Mutating a minibinder against a bacterial HEPN domain-containing protein

Target sequence: MNDPQTEFARQWIKKAENDVITARQTLALEDGPTDTPCFHAQQAVEKSLKALLTVNSIVFPYTHDVIALLDMSIDLMAELACFREVCAELSAYGVDVRYPGDFVDPPREDAHSALKVAENITSLIKNKVDRLLANESGGSCKQ

Starting binder sequence: PPPTQQEVFLLIVQLQLFMDDFEYDLEVNDDEDQEEGKEIFEEMKQIYKQLLMIMKELKEQNQ

Computed backbone of the complex, before any changes:
Amino acid sequence: MNDPQTEFARQWIKKAENDVITARQTLALEDGPTDTPCFHAQQAVEKSLKALLTVNSIVFPYTHDVIALLDMSIDLMAELACFREVCAELSAYGVDVRYPGDFVDPPREDAHSALKVAENITSLIKNKVDRLLANESGGSCKQ
Amino acid sequence: PPPTQQEVFLLIVQLQLFMDDFEYDLEVNDDEDQEEGKEIFEEMKQIYKQLLMIMKELKEQNQ
Repeated sequence: MNDPQTEFARQWIKKAENDVITARQTLALEDGPTDTPCFHAQQAVEKSLKALLTVNSIVFPYTHDVIALLDMSIDLMAELACFREVCAELSAYGVDVRYPGDFVDPPREDAHSALKVAENITSLIKNKVDRLLANESGGSCKQ
Repeated sequence: PPPTQQEVFLLIVQLQLFMDDFEYDLEVNDDEDQEEGKEIFEEMKQIYKQLLMIMKELKEQNQ
């Protein structure tokens, strides 16, 4: 059954996976930029959280604020609570890149850490969403 | 007939997915028609806020 809610959640996951791929490939360039991978790492986490909220029918604001989305998500998936501190660090990458200012390009080590966080969270959420959708496949409410 | 909560929720998510792509395209293609695109995006944000208000009202009626 192709439920539109399920299809939209899978679209968010696909977008998040593409952001992880972009961050990974950009960071693999020996002298490549470090700000772009950090931006895409933040985007991957944001979209993964939106997928989780979507599959659970929870309305969320149009926002790039990862912490706001995470705080809404912890009741749905308690293991996300341990990522709050690293998500706060990620939030700076999604906001500061948009406006010139005192933003300094992240050290390459920090970009690698951001990518690792994005990979972990996206994978955890994808697995949770996949389990939720698999458990709904055996509907037995017959009339 | 008035919309159900599920129908409004699906519209909200569909609009968010579209707005995400639209916002990214504005950032990438910042030459021709960028001012018109920014105005359209601001209208989308207003429509989104109206959908949130409708959802809030529907939930209050079911409480």

All structures and changes in binding described here were predicted by computation, and none was confirmed by measurement.

Design 1. The mutation D20->E, in the binder's first helix, lowered predicted affinity, and the starting binder remained the parent sequence. D20 had rested against target W12 and formed salt bridges with target K15 and K47, despite the like charge of target E46 nearby. Glutamate, one carbon longer, paired with target K50 instead and reached target Y62. Since the charge was unchanged, its placement probably mattered.

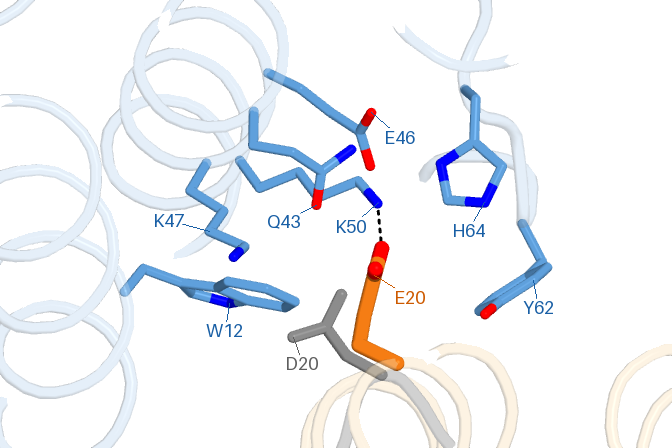
D20->E near target W12, E46, K47 and K50, with the old side chain in gray, the new one in orange and target residues in blue. Throughout, dashed lines are the polar contacts of just the one model drawn; only those that persist from model to model count as bonds in the text.

Design 2. L17->F, also in the first helix, gave a predicted loss and was dropped. Phenylalanine touched the same target residues as leucine: F8, Q11, W12 and K15. One turn away, however, binder D20 again traded target K15 and K47 for K50. The bulkier ring may have shifted the helix enough to disturb those salt bridges.

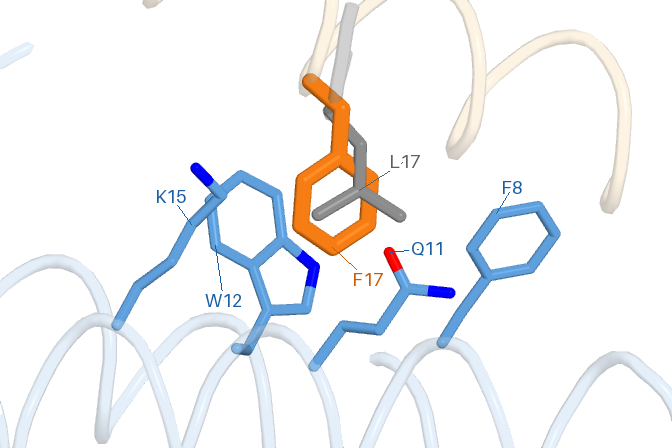
L17->F among target F8, Q11, W12 and K15.

Design 3. With V13->M and Q14->A in the first helix and M55->H in the second, predicted affinity was higher, and this design became the parent sequence. V13 had touched target F8 and T54, and the longer methionine extended to V59 and F60 as well. A14 still met target F8, and H55 still met target V59. Fuller coverage of this hydrophobic patch could explain the gain, although binder F9 and L10 lost some contacts and no mutation was tested alone.

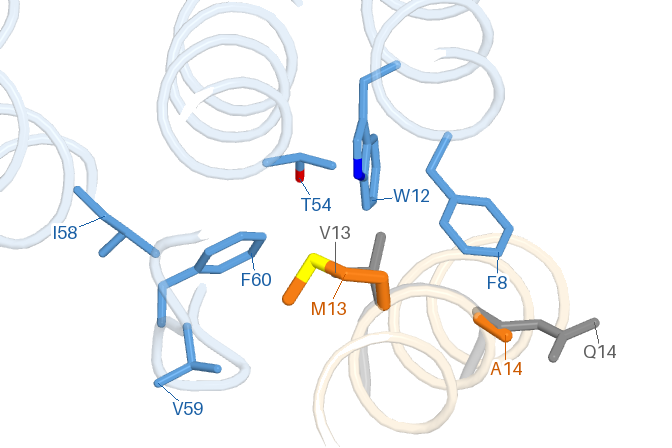
V13->M and Q14->A beside target F8, T54, V59 and F60.

Design 4. Pairing D20->W with F41->I, in the second helix, brought a large predicted loss, so the parent sequence stood. Tryptophan lay against target W12, Q43 and K47 and hydrogen-bonded to Q43, but gave up the salt bridge with target K15. Isoleucine lost the contact F41 had made with target Y62, and binder E23 let go of target H64. Either mutation could have been responsible.

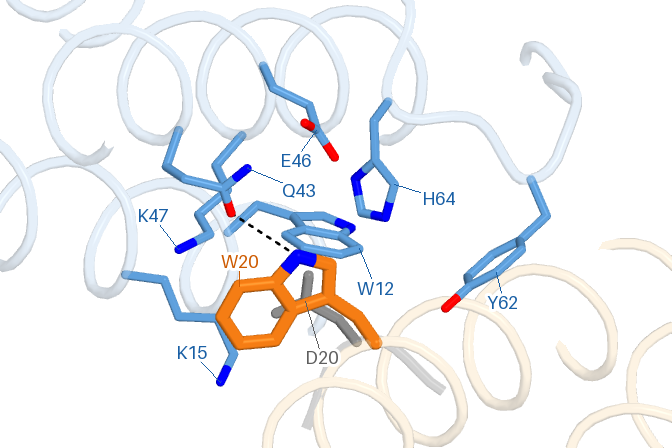
D20->W near target W12, K15, Q43 and K47.

Design 5. M13->I and E27->M, both in the first helix, were expected to enhance affinity and were carried forward. Isoleucine kept target F8, T54 and F60 while releasing V59, and binder F9 and L10 recovered the contacts lost in design 3. E27 had had no stable partner, whereas methionine reached the ring of target F39. A more compact fit at position 13, the added hydrophobic contact at 27, or both may have helped.

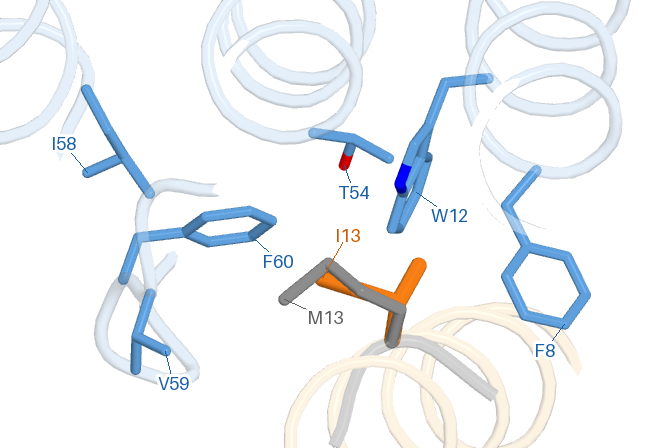
M13->I beside target F8, T54, V59 and F60.

Design 6. Q6->R, near the start of the first helix, left predicted affinity essentially unchanged and was not kept. Arginine hydrogen-bonded to target Q5 just as glutamine had. Both side chains can donate such a bond, and the added charge found no acidic partner.

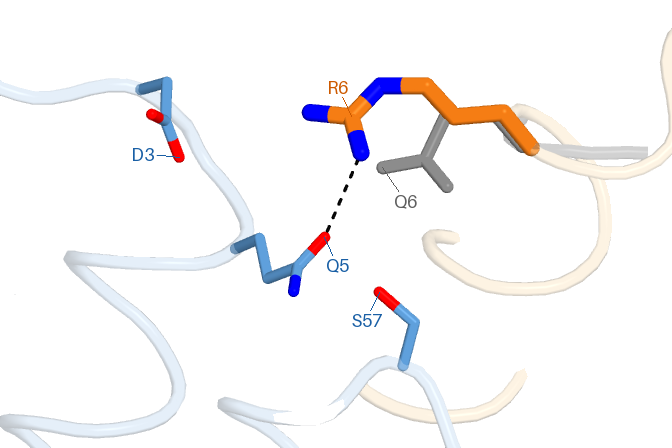
Q6->R near target D3, Q5 and S57.

Design 7. Predicted affinity hardly moved with Q6->M, Y24->E and the loop mutation D30->A, and the parent sequence was retained. Methionine could not maintain the hydrogen bond to target Q5. Y24 had leaned on target F39, while glutamate only grazed target K47. Position 30 made no lasting contact in either form. Unless opposing effects cancelled, these peripheral contacts contributed little.

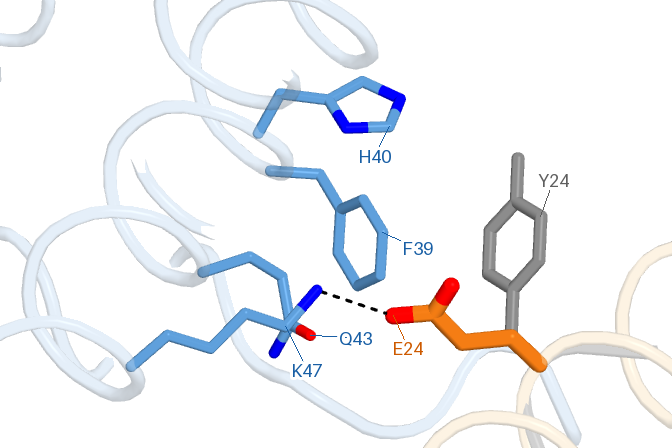
Y24->E near target F39, H40, Q43 and K47.

Design 8. L10->P together with F41->E lowered predicted affinity sharply, and both were discarded. In the first helix, L10 had covered target P4, Q5 and F8, but proline reached only P4, and binder Q6 lost its hydrogen bond. Proline lacks a backbone NH and may have distorted the helix. Glutamate at 41 scarcely reached target Y62, making it a poor substitute for an aromatic ring and a second possible cause.

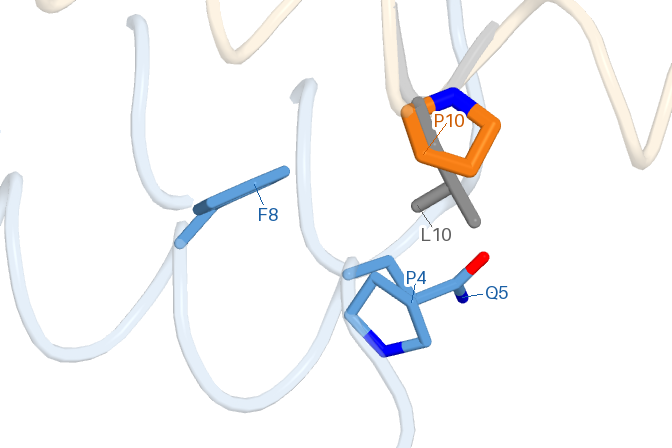
L10->P beside target P4, Q5 and F8.

Design 9. Q16->M and D21->Y in the first helix, with Y48->W in the second, produced no clear predicted change, so the parent sequence stayed. Methionine still touched target F60 and Y62 but lost target W12 and glutamine's hydrogen bonds to the backbone of target F60 and P61. Tyrosine gave up the salt bridge from D21 to target K15. Tryptophan stayed against target P61 and Y62 without Y48's hydrogen bond to the F60 backbone. These polar contacts seemed to offer little net benefit.

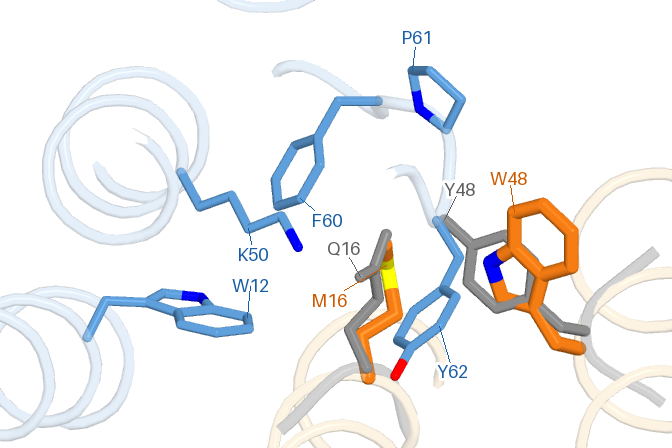
Q16->M and Y48->W around target W12, F60, P61 and Y62.

Design 10. The combination of F9->L, A14->P and D30->F was expected to reduce affinity and was set aside. In the first helix, F9 had spanned target Q5, T54, S57, I58 and V59, of which leucine retained only S57. P14 still met target F8, but binder L10 and I13 lost contacts, and F30 found no steady partner. The smaller side chain at 9 and a proline within the helix were both plausible causes.

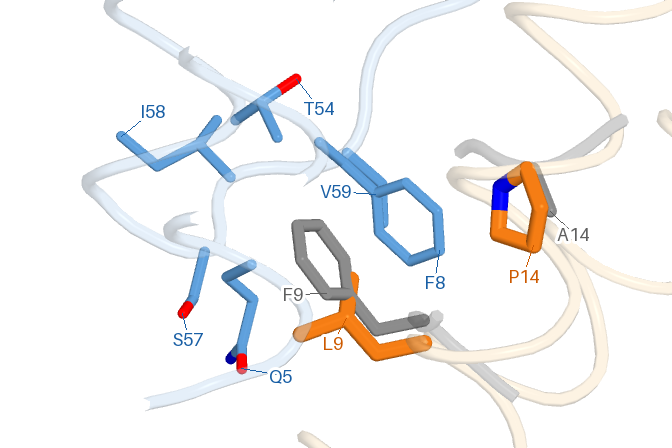
F9->L and A14->P near target F8, T54, S57, I58 and V59.

Design 11. A large predicted loss followed E23->D and F41->Y, and neither was kept. From the first helix, E23 had hydrogen-bonded to target Y62 and H64, which the shorter aspartate only brushed. Y41 made a hydrogen bond to target Y62 in place of phenylalanine's nonpolar contact, while binder Q16 and M19 each lost a hydrogen bond to the target. Position 23 probably needed glutamate's reach, though the added hydroxyl at 41 could also have disturbed this site.

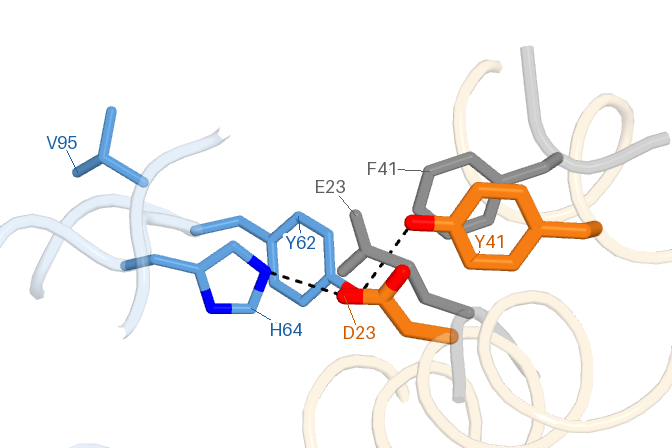
E23->D and F41->Y near target Y62 and H64.

Design 12. Q16->A raised predicted affinity and gave the new parent sequence. Glutamine had touched target W12, F60 and Y62 and made two backbone hydrogen bonds, whereas alanine touched only W12. The contacts alone did not explain the gain. Alanine favors helices and may have relieved crowding, and burying glutamine's amide may have cost more in lost hydration than its bonds repaid.

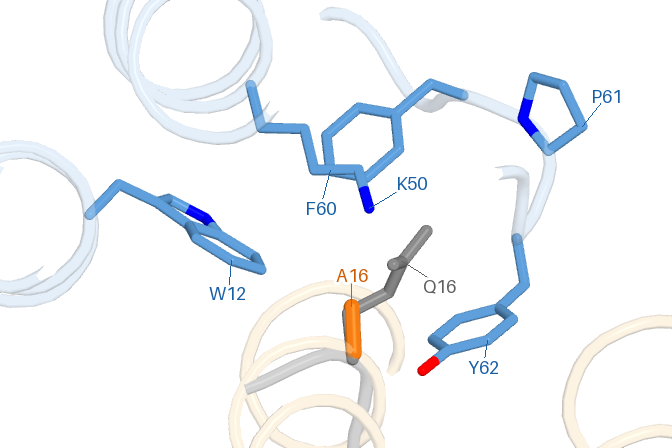
Q16->A beside target W12, F60, P61 and Y62.

Design 13. After Y48->T, predicted affinity was about the same, and the parent sequence was left as it was. Threonine lost the hydrogen bond to the target F60 backbone and the contact with target P61, and only skimmed target Y62. Binder L52, one turn along the second helix, picked up target F60 and P61, which may have compensated for the missing ring.

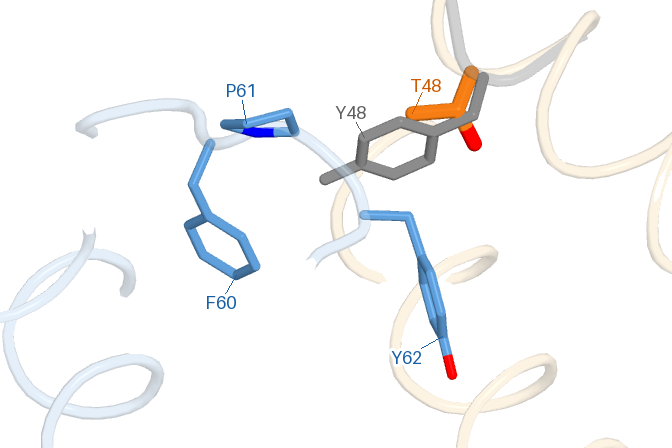
Y48->T near target F60, P61 and Y62.

Design 14. F9->R, F41->A and Y48->E together gave a predicted loss and were not adopted. Arginine hydrogen-bonded to target Q5 and stayed near S57 and V59, but lost T54 and I58. Alanine at 41 no longer reached target Y62, though E48 touched that residue and bonded to its backbone. Because position 48 had tolerated losing its ring, the phenylalanines at 9 and 41 were the likelier sources of the loss.

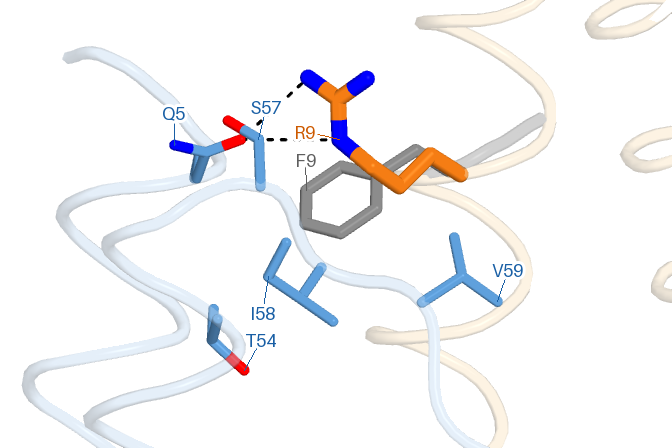
F9->R beside target Q5, T54, S57, I58 and V59.

Design 15. Predicted affinity was lower with L10->F, D20->Y and Y24->D, so the parent sequence was kept. F10 preserved leucine's contacts, while D24 lost target F39. Y20 spread across target W12, E46, K47, K50, Y62 and H64, hydrogen-bonding to E46 and K50, and binder E23 gained a salt bridge with target R98. These additions apparently did not offset the losses, which included D20's salt bridges with target K15 and K47.

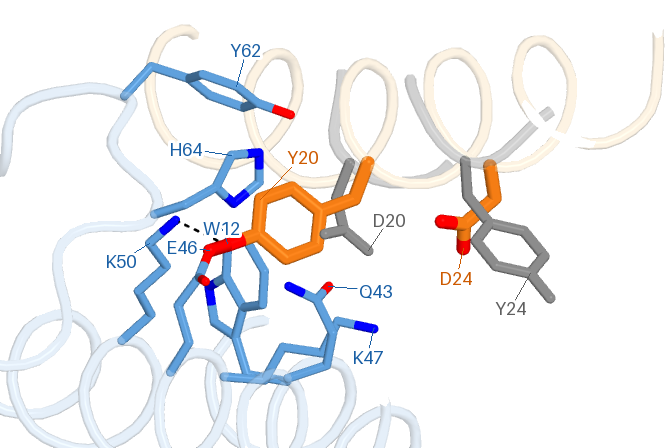
D20->Y and Y24->D near target W12, E46, K47, K50, Y62 and H64.

Design 16. A16->V, D21->Y and E23->Q were expected to reduce affinity greatly and were discarded. The binder could not be placed reliably on the target, so no new contacts could be interpreted. D21->Y had been tolerated in design 9, which cast more suspicion on the other two mutations. Branched valine may have fitted poorly beside target W12, and neutral glutamine may have been a weaker partner for target Y62 and H64.

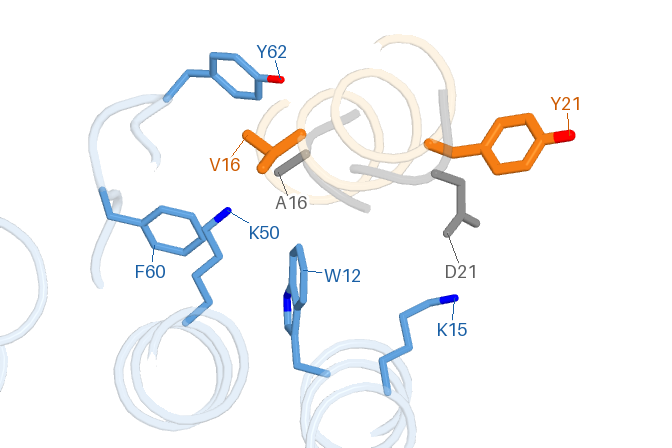
A16->V and D21->Y with target W12, K15, F60 and Y62.

Design 17. L10->H made no appreciable difference to predicted affinity and was not carried forward. Histidine kept target P4 and F8 but lost Q5, and binder D20 gained a backbone hydrogen bond with target Y62. Position 10 thus appeared to accept a more polar ring in place of leucine.

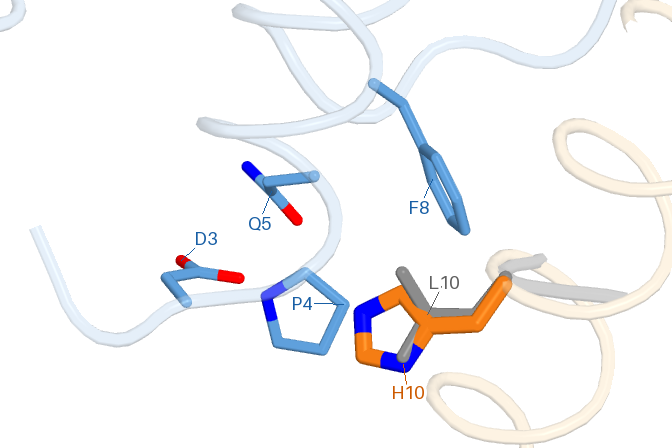
L10->H beside target P4, Q5 and F8.

Design 12 was the best overall, with a confidently modelled interface and a predicted affinity far higher than that of the starting binder. Its net mutations were V13->I, Q14->A, Q16->A, E27->M and M55->H.

Final binder sequence: PPPTQQEVFLLIIALALFMDDFEYDLMVNDDEDQEEGKEIFEEMKQIYKQLLMIHKELKEQNQ

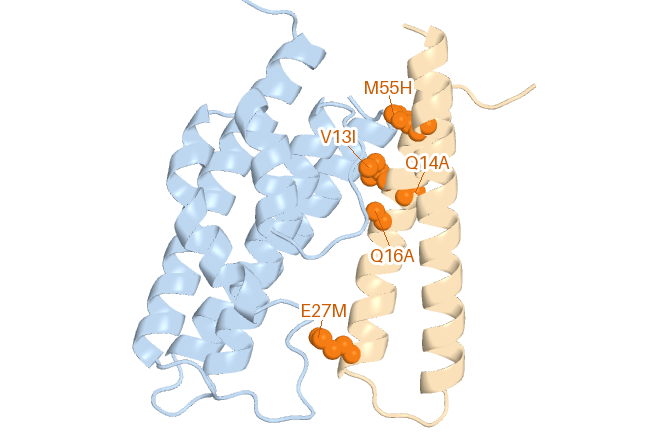
The final complex, with the target in pale blue, the binder in pale orange and side chains that differ from the start as orange spheres.

The predictions favored a binder whose first helix carried most of the interface, beginning with a hydrophobic face. That meant a large aromatic at binder position 9 over target T54 and S57 to V59, isoleucine at 13 against target F8 and F60, and leucine rather than phenylalanine at 17. Beside target W12, position 16 did best with a small alanine.

Farther along, the favored side chains were acids of particular lengths: aspartate at binder position 20 for target K15 and K47, and glutamate at 23 for target Y62 and H64. Methionine at 27 beside target F39 and phenylalanine at 41 against target Y62 completed the preferred set, although the evidence for positions 9, 13, 23, 27 and 41 came only from combined mutations. Binder positions 6, 10, 21, 24, 30 and 48 appeared more tolerant.

The predictions argued against prolines within the first helix, longer or bulkier residues at 20, and replacing F9, E23 or F41. They also gave no reason to add contacts for their own sake, since the one mutation shown to give a predicted gain by itself, Q16->A, removed several.